Scientist: The target is a DUF1934 domain-containing protein from Lactobacillus.

Target sequence: MKKEDRVKVLEIDSETGIETKYLLNSYKFIAEEIEDKYFYIDTFSVCGQNYDVIYRDENKSIFVAHPKVSLINSKGKELLYGSRFIFSRSTNPRKSDYQISLSNEDIKILKSRIKFHLDNKTGRTNIIIKVSQKKKI

Starting minibinder: SVEVTVDLTDLSADAAPAQIFNRIYRAIKRARRESGEDDVKLKLSKRSLRHFDEAGRGKDIAEIVNHILEKFGLDDVDVYAGN

Co-folded model of the target and the binder:
């Protein structure tokens, strides 16, 4: 499989919402987009398809004053949270040092799992996306 | 503990910090998942250190390794001799 120079991704940002965009397909430019040179890439499944999820560690206390994005499982357990997540297609089981574009179908699938949740206590709107883990311990 | 041996010589000497970091990060996560053991002993090849040191990136590699140690709660990294 050939590395794409630009990769089509779905970005979910707690302040600006959901955006389909193209990023330069290098860790340097991805680090700029996620605003952390030590970003993490974990793999989650949605509707039987595997996706890479790019994110950064953020102090939990930030979200007392700011909306967040949460990745939850089918039981409602929060697996990850943060200000911004970038989704791309995963090449499981292949090991890959680059990202792979989402198809239009992938974007439709991911968007279908996104919900906006009004926190009545604060009046802020959080974004929730339902995912599942492919493998367990 | 489970030993995780990492060799970074197949990466470009210009590799972004995130690329180097994630190579190690994913190796550790894979080892924990496959072994079922959370305690990890990270081993980094001497060739990997020399590879980046020759490019003037010795400090960058030290910073990346420290981030890994902090992320996983590890005490140190062992350096092992390659061929």

Colleague: The structures and binding effects here are all computed, presumably reasonable guesses rather than measurements.

Scientist: Is predicted binding lost with F21->D and R30->T, both in the binder's first helix?

Colleague: Yes, it declines, and no reliable pose emerges. Binder F21 rests against target Y38 and Y40, while binder R30 only grazes target K95. A small charged group probably suits those rings poorly, though the pairing leaves the cause uncertain. The starting design remains the current lead.

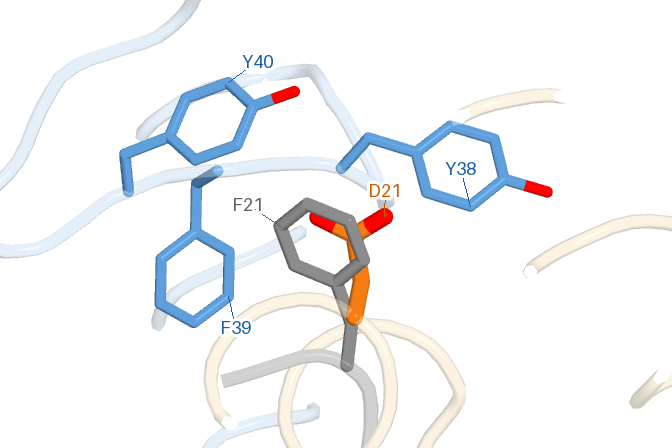
F21->D beside target Y38, F39 and Y40, with the old side chain gray, the new one orange and the target's residues blue. In every panel, a dashed line is a polar contact in that particular model; the description keeps to bonds found in a majority of the models.

Scientist: Would you keep the Y25->S variant or drop it?

Colleague: Drop it; predicted binding suffers. From the first helix, binder Y25 lies against target Y40 and hydrogen-bonds to target D42. Serine keeps a hydroxyl but presumably lacks the reach for either job, and the variant has no dependable placement.

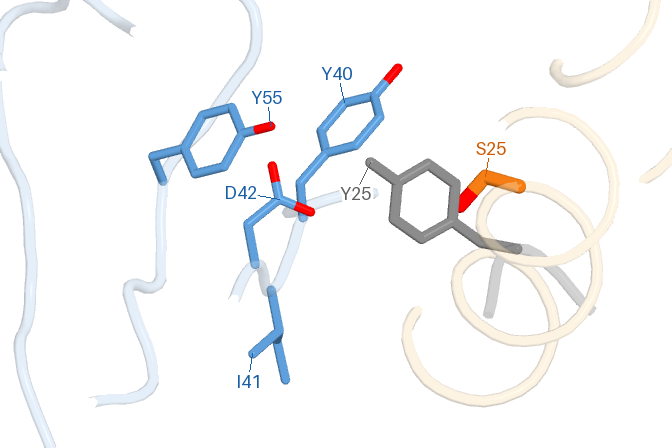
Y25->S with target Y40, I41, D42 and Y55.

Scientist: Tighter or looser binding after K29->Y, one turn along?

Colleague: Looser, by prediction, so we leave it behind. Binder K29 forms a salt bridge with target D42. Neutral tyrosine cannot supply that charge, which may be why the docking becomes uncertain.

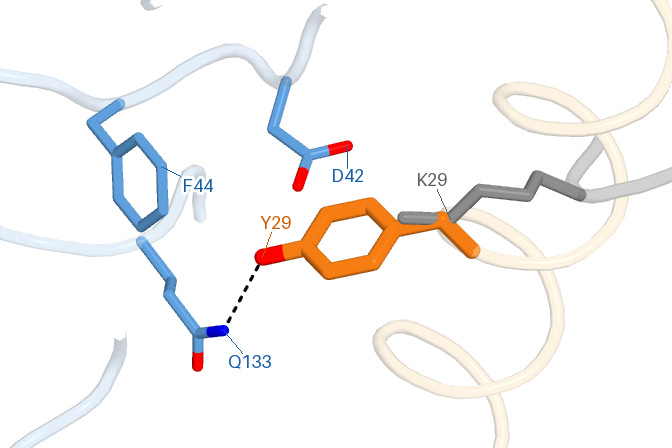
K29->Y with target D42, F44 and Q133.

Scientist: Would H67->R, in the third helix, be preferred over the current lead?

Colleague: Yes, it is predicted to bind better and becomes the current lead. Like the histidine, arginine lies against target Y38, and its flat, charged tip may suit an aromatic face better. Elsewhere, binder P17 gains contact with that tyrosine while binder F21 loses it, and binder R26 gains a hydrogen bond to target T43.

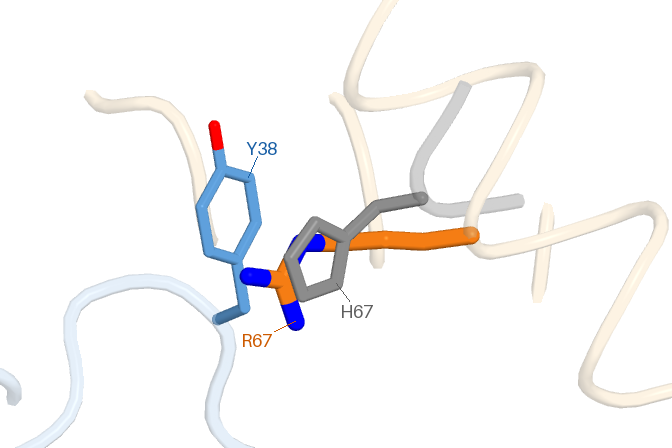
H67->R beside target Y38.

Scientist: Does A16->S with Q19->E reduce the binder's affinity?

Colleague: Yes, predicted affinity falls sharply, so neither stays. Binder A16, in the loop before the first helix, and Q19, within that helix, both touch target Y27. With a hydroxyl and a negative charge there, no convincing pose forms. The glutamate might repel nearby target D97, but the mutations can't be separated.

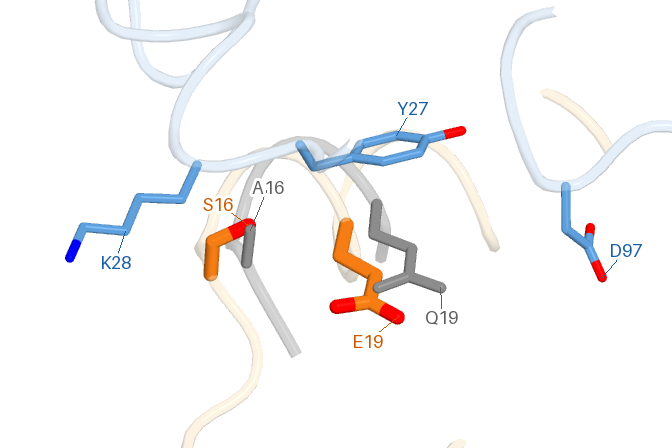
A16->S and Q19->E with target Y27, K28 and D97.

Scientist: Is binding lost with E70->K?

Colleague: No, it's preserved in the prediction, and the current lead stands. Neither side chain at this third-helix position makes lasting contact with the target, which probably explains why reversing the charge matters so little.

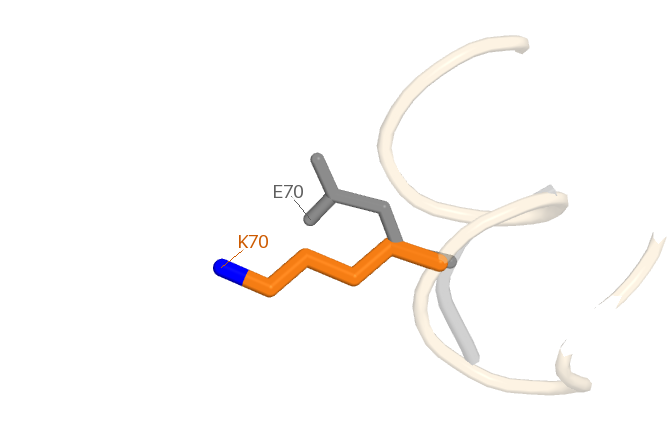
E70->K, with no target residue near enough to draw.

Scientist: Would you keep or drop a variant with A16->R and Q19->R?

Colleague: Drop it; predicted binding suffers badly. The original binder pair sits against target Y27, and with arginines the complex has no trustworthy arrangement. Since both negative and positive replacements have fared poorly, I suspect this patch needs a particular fit more than added charge.

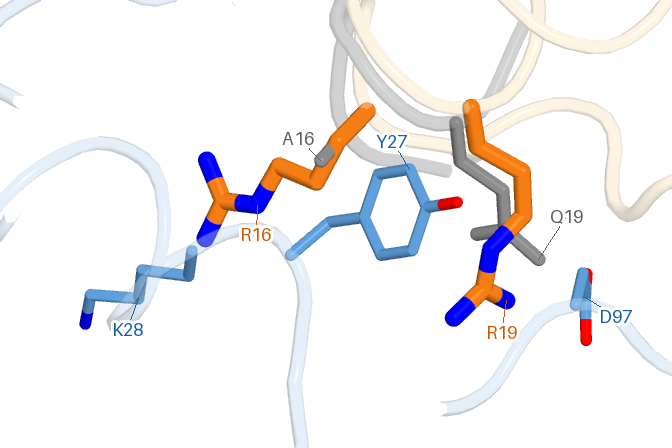
A16->R and Q19->R with target Y27, K28 and D97.

Scientist: Tighter or looser after T5->V and R30->E?

Colleague: Tighter, as modelled, and both enter the current lead. Binder R30 only brushes target R94, whereas the glutamate forms a salt bridge with target K134, although binder R33 also ends up near that like charge. Position 5, in the binder's first strand, has no persistent target contact either way, but valine generally suits strands. The salt bridge or a steadier fold could be responsible.

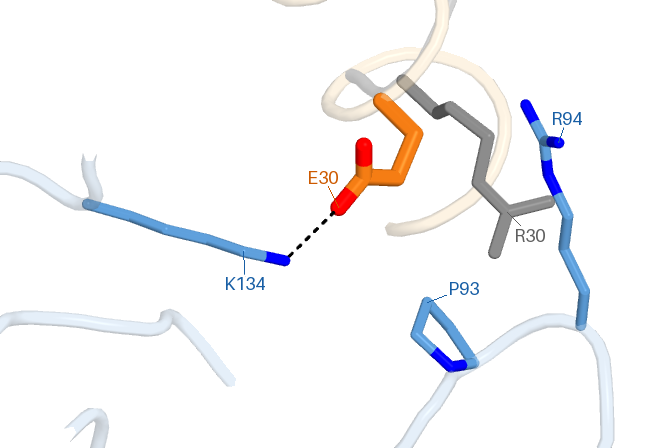
R30->E with target P93, R94 and K134.

Scientist: Would L11->K with R67->K be preferred for engaging the target?

Colleague: No, the current lead is predicted to bind far better, and the variant finds no reliable pose. Binder L11, in a loop, hardly reaches target D97, while binder R67 rests on target Y38. Lysine keeps arginine's charge but lacks its flat tip, and replacing leucine could unsettle the binder's own packing. Either might matter.

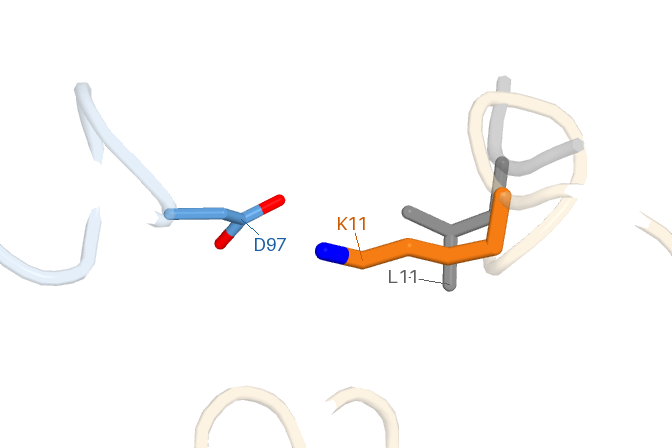
L11->K near target D97, with the variant overlaid on the earlier design's pose.

Scientist: Does Y80->D, in the binder's third strand, reduce affinity?

Colleague: Yes, computed affinity decreases, so the tyrosine stays. Neither residue holds a contact with the target, though binder R26 loses its hydrogen bond to target T43. Aspartate is a poor strand former, so the effect may come through the fold; the contacts alone don't explain it.

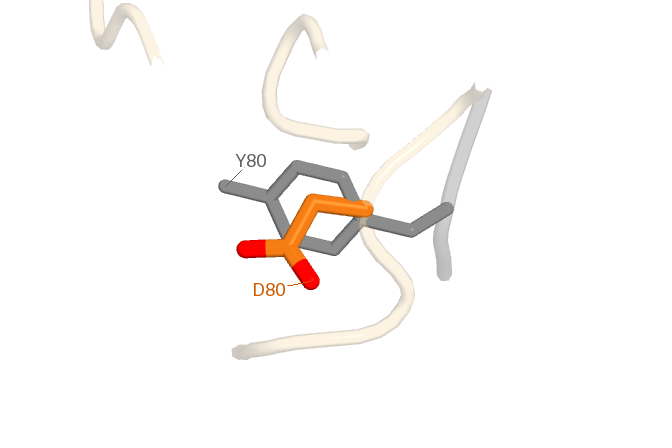
Y80->D, with no target residue within drawing range.

Scientist: Is binding lost with A18->E and R26->G in the first helix?

Colleague: Yes, predicted binding declines steeply, with no credible pose, and we keep neither. Binder A18 nestles against target Y27 and F39, its backbone hydrogen-bonded to that of target K37. Binder R26 touches target I41 and P93, hydrogen-bonds to T43 and T91, and pairs with D52. Glutamate may crowd the alanine's niche, while glycine removes the arginine's side chain and tends to weaken helices.

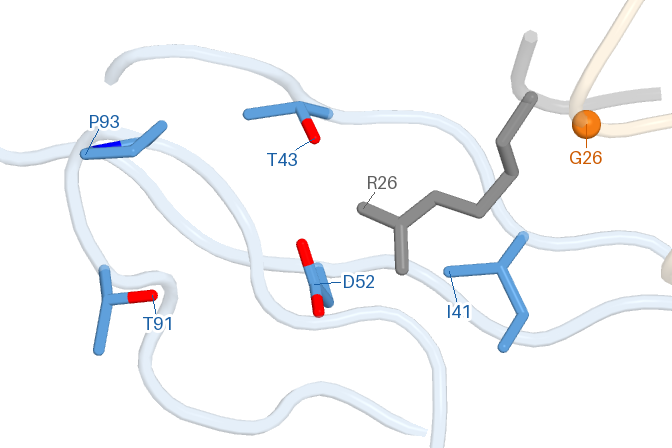
R26->G with target I41, T43, D52, T91 and P93.

Scientist: Keep or drop I64->L?

Colleague: Drop it; modelled binding suffers. Both side chains reach target Y38 from the third helix. Binder R67 gains a salt bridge to target D36, while binder R26 loses its contacts with target T43 and P93. The different branching may alter how the helices sit, but the cause is unclear.

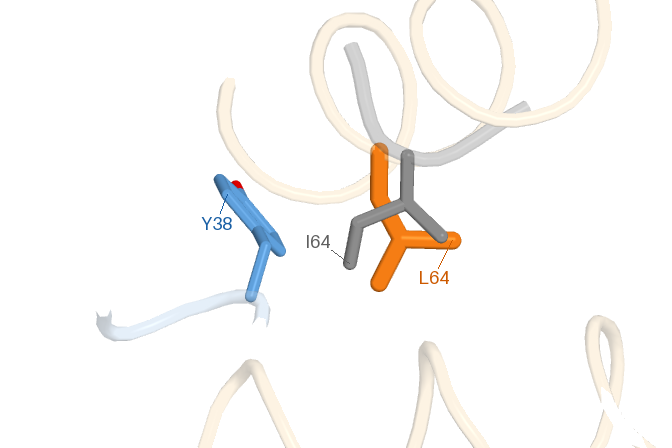
I64->L beside target Y38.

Scientist: Tighter or looser with Q19->K and N22->Y?

Colleague: Much looser, by prediction, so neither is carried forward. In the current lead, binder Q19 touches target Y27 and hydrogen-bonds to D97. Binder N22, also in the first helix, hydrogen-bonds to the backbone of target F39 and I41. A bulky ring probably can't reproduce that amide's close fit, though the lysine may also contribute, and no settled pose remains.

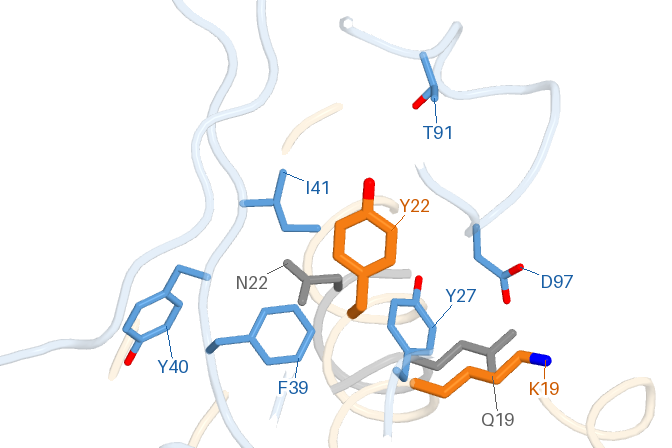
Q19->K and N22->Y with target Y27, F39, Y40, I41 and D97.

Scientist: Would N22->Q with K71->R be preferred over the current lead?

Colleague: No, the current lead binds better in the prediction. At binder position 71, in the third helix, either residue touches target Y40. Glutamine keeps the hydrogen bond to target F39's backbone and leans on Y27, but loses I41. Binder K29 picks up that I41 backbone, while binder A18 loses its backbone bond to target K37. The longer amide may be nudging the helix, though the arginine's share is unknown.

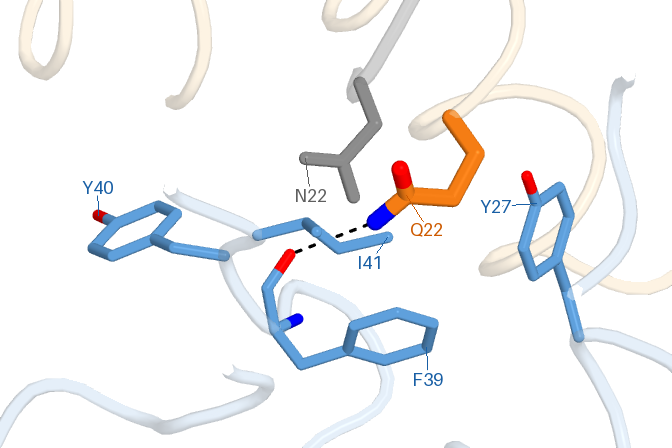
N22->Q with target Y27, F39, Y40 and I41.

Scientist: Does Y25->S, now combined with E34->D, reduce affinity?

Colleague: Yes, predicted affinity drops greatly, and both are discarded. Serine gives up binder Y25's hold on target Y40 and D42. Aspartate, shorter than binder E34 in the same helix, loses the salt bridge to target R94. The pose shifts, with binder R26 trading target D52 for D97. Serine already hurts on its own in the starting design, so it probably contributes here.

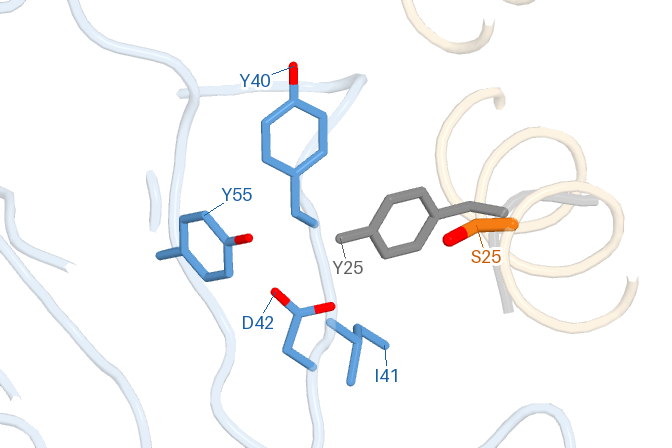
Y25->S with target Y40, I41, D42 and Y55.

Scientist: Is binding lost with Y25->R and E30->R?

Colleague: Yes, it declines heavily in the prediction, and the current lead stays. Binder R25 looks well connected: it still touches target Y40, forms a salt bridge with D42, and hydrogen-bonds to Y55 and the I41 backbone. But binder position 30 loses its salt bridge to target K134, binder Q19 its bond to target D97, and binder R26 its links to target T43 and D52. New contacts at one position needn't improve the whole, and I can't single out either mutation.

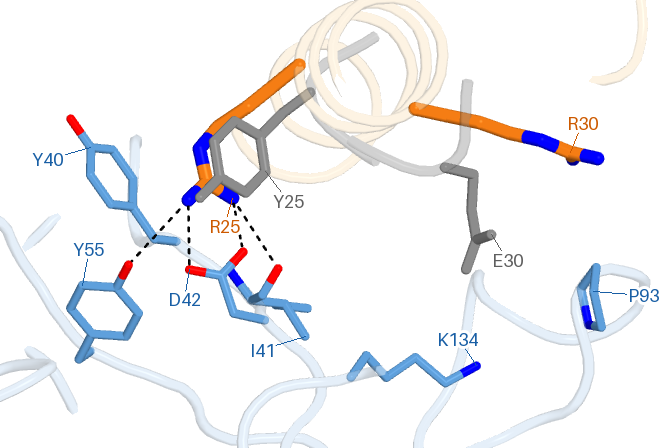
Y25->R and E30->R with target Y40, I41, D42, Y55, P93 and K134.

Scientist: Would you keep F21->L or drop it?

Colleague: Keep it; predicted binding improves greatly, making this the current lead. Binder F21 by now touches only target Y40, whereas leucine meets both Y38 and Y40. Binder P17 gains contact with target K37, binder D60 hydrogen-bonds to target Y38, and binder R67 pairs with target D36. Binder R26 lets go of target I41, T43 and D52, so those links appear dispensable. A compact side chain that remains hydrophobic, unlike the earlier aspartate, probably seats the helices better around the tyrosines.

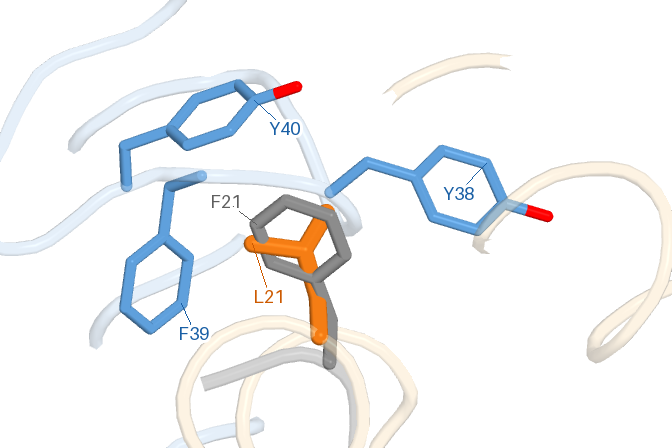
F21->L with target Y38, F39 and Y40.

Scientist: Tighter or looser after N22->Q alone?

Colleague: Much looser, as computed, so asparagine stays. Binder N22 hydrogen-bonds to the backbone at target F39 and I41, and touches Y40 and I41. Glutamine retains only the I41 contacts. In both glutamine variants, then, the amide holds just one of those backbone sites, suggesting that an extra carbon spoils the geometry needed to bridge them.

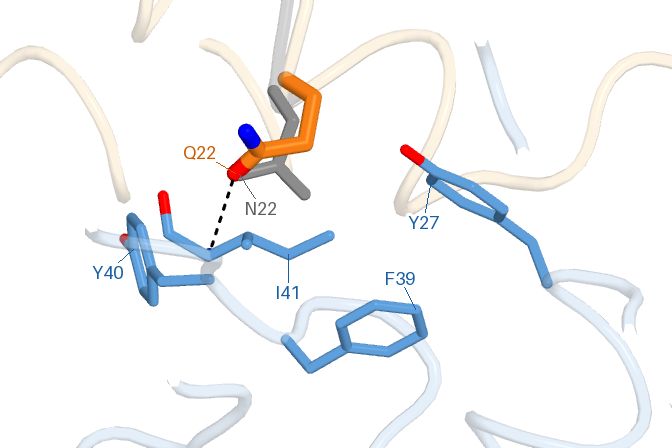
N22->Q with target Y27, F39, Y40 and I41.

Scientist: Which design comes out best overall?

Colleague: The one carrying T5->V, F21->L, R30->E and H67->R. It has a confidently modelled interface and is predicted to bind far better than the start.

Final sequence: SVEVVVDLTDLSADAAPAQILNRIYRAIKEARRESGEDDVKLKLSKRSLRHFDEAGRGKDIAEIVNRILEKFGLDDVDVYAGN

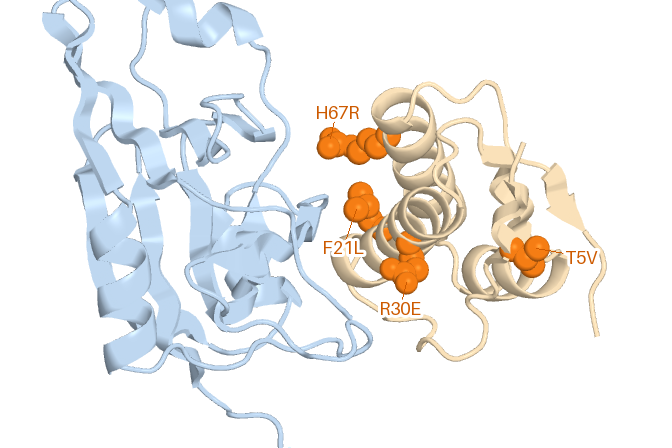
The whole final complex, with the target pale blue, the binder pale orange and side chains that differ from the start as orange spheres.

Scientist: So what does this target want from a binder?

Colleague: The predictions favor close packing around target Y38 and Y40, together with hydrogen bonds to the backbone beside them. On the binder's first helix, that means a compact hydrophobic leucine at 21, asparagine's short amide at 22, tyrosine at 25 reaching target Y40, D42 and Y55, and a positive lysine at 29 for target D42. Small A16 and A18 and neutral Q19 cover target Y27, and binder R26 finishes paired with target D97, though these four are changed only in combinations.

On the third helix, the predictions favor isoleucine at 64 and arginine at 67 against target Y38, with binder K71 meeting target Y40 and D57. Binder position 70 tolerates either charge. Valine at 5 and glutamate at 30 help as a pair, but the salt bridge to target K134 is absent from the final interface.

They argue against enlarging binder N22, shrinking Y25, removing K29's charge, or putting charges at 19 or 21, with those last two cautions resting on paired mutations. Even away from the interface, aspartate in place of binder Y80 lowers predicted binding, so the fold's supporting residues probably deserve care too.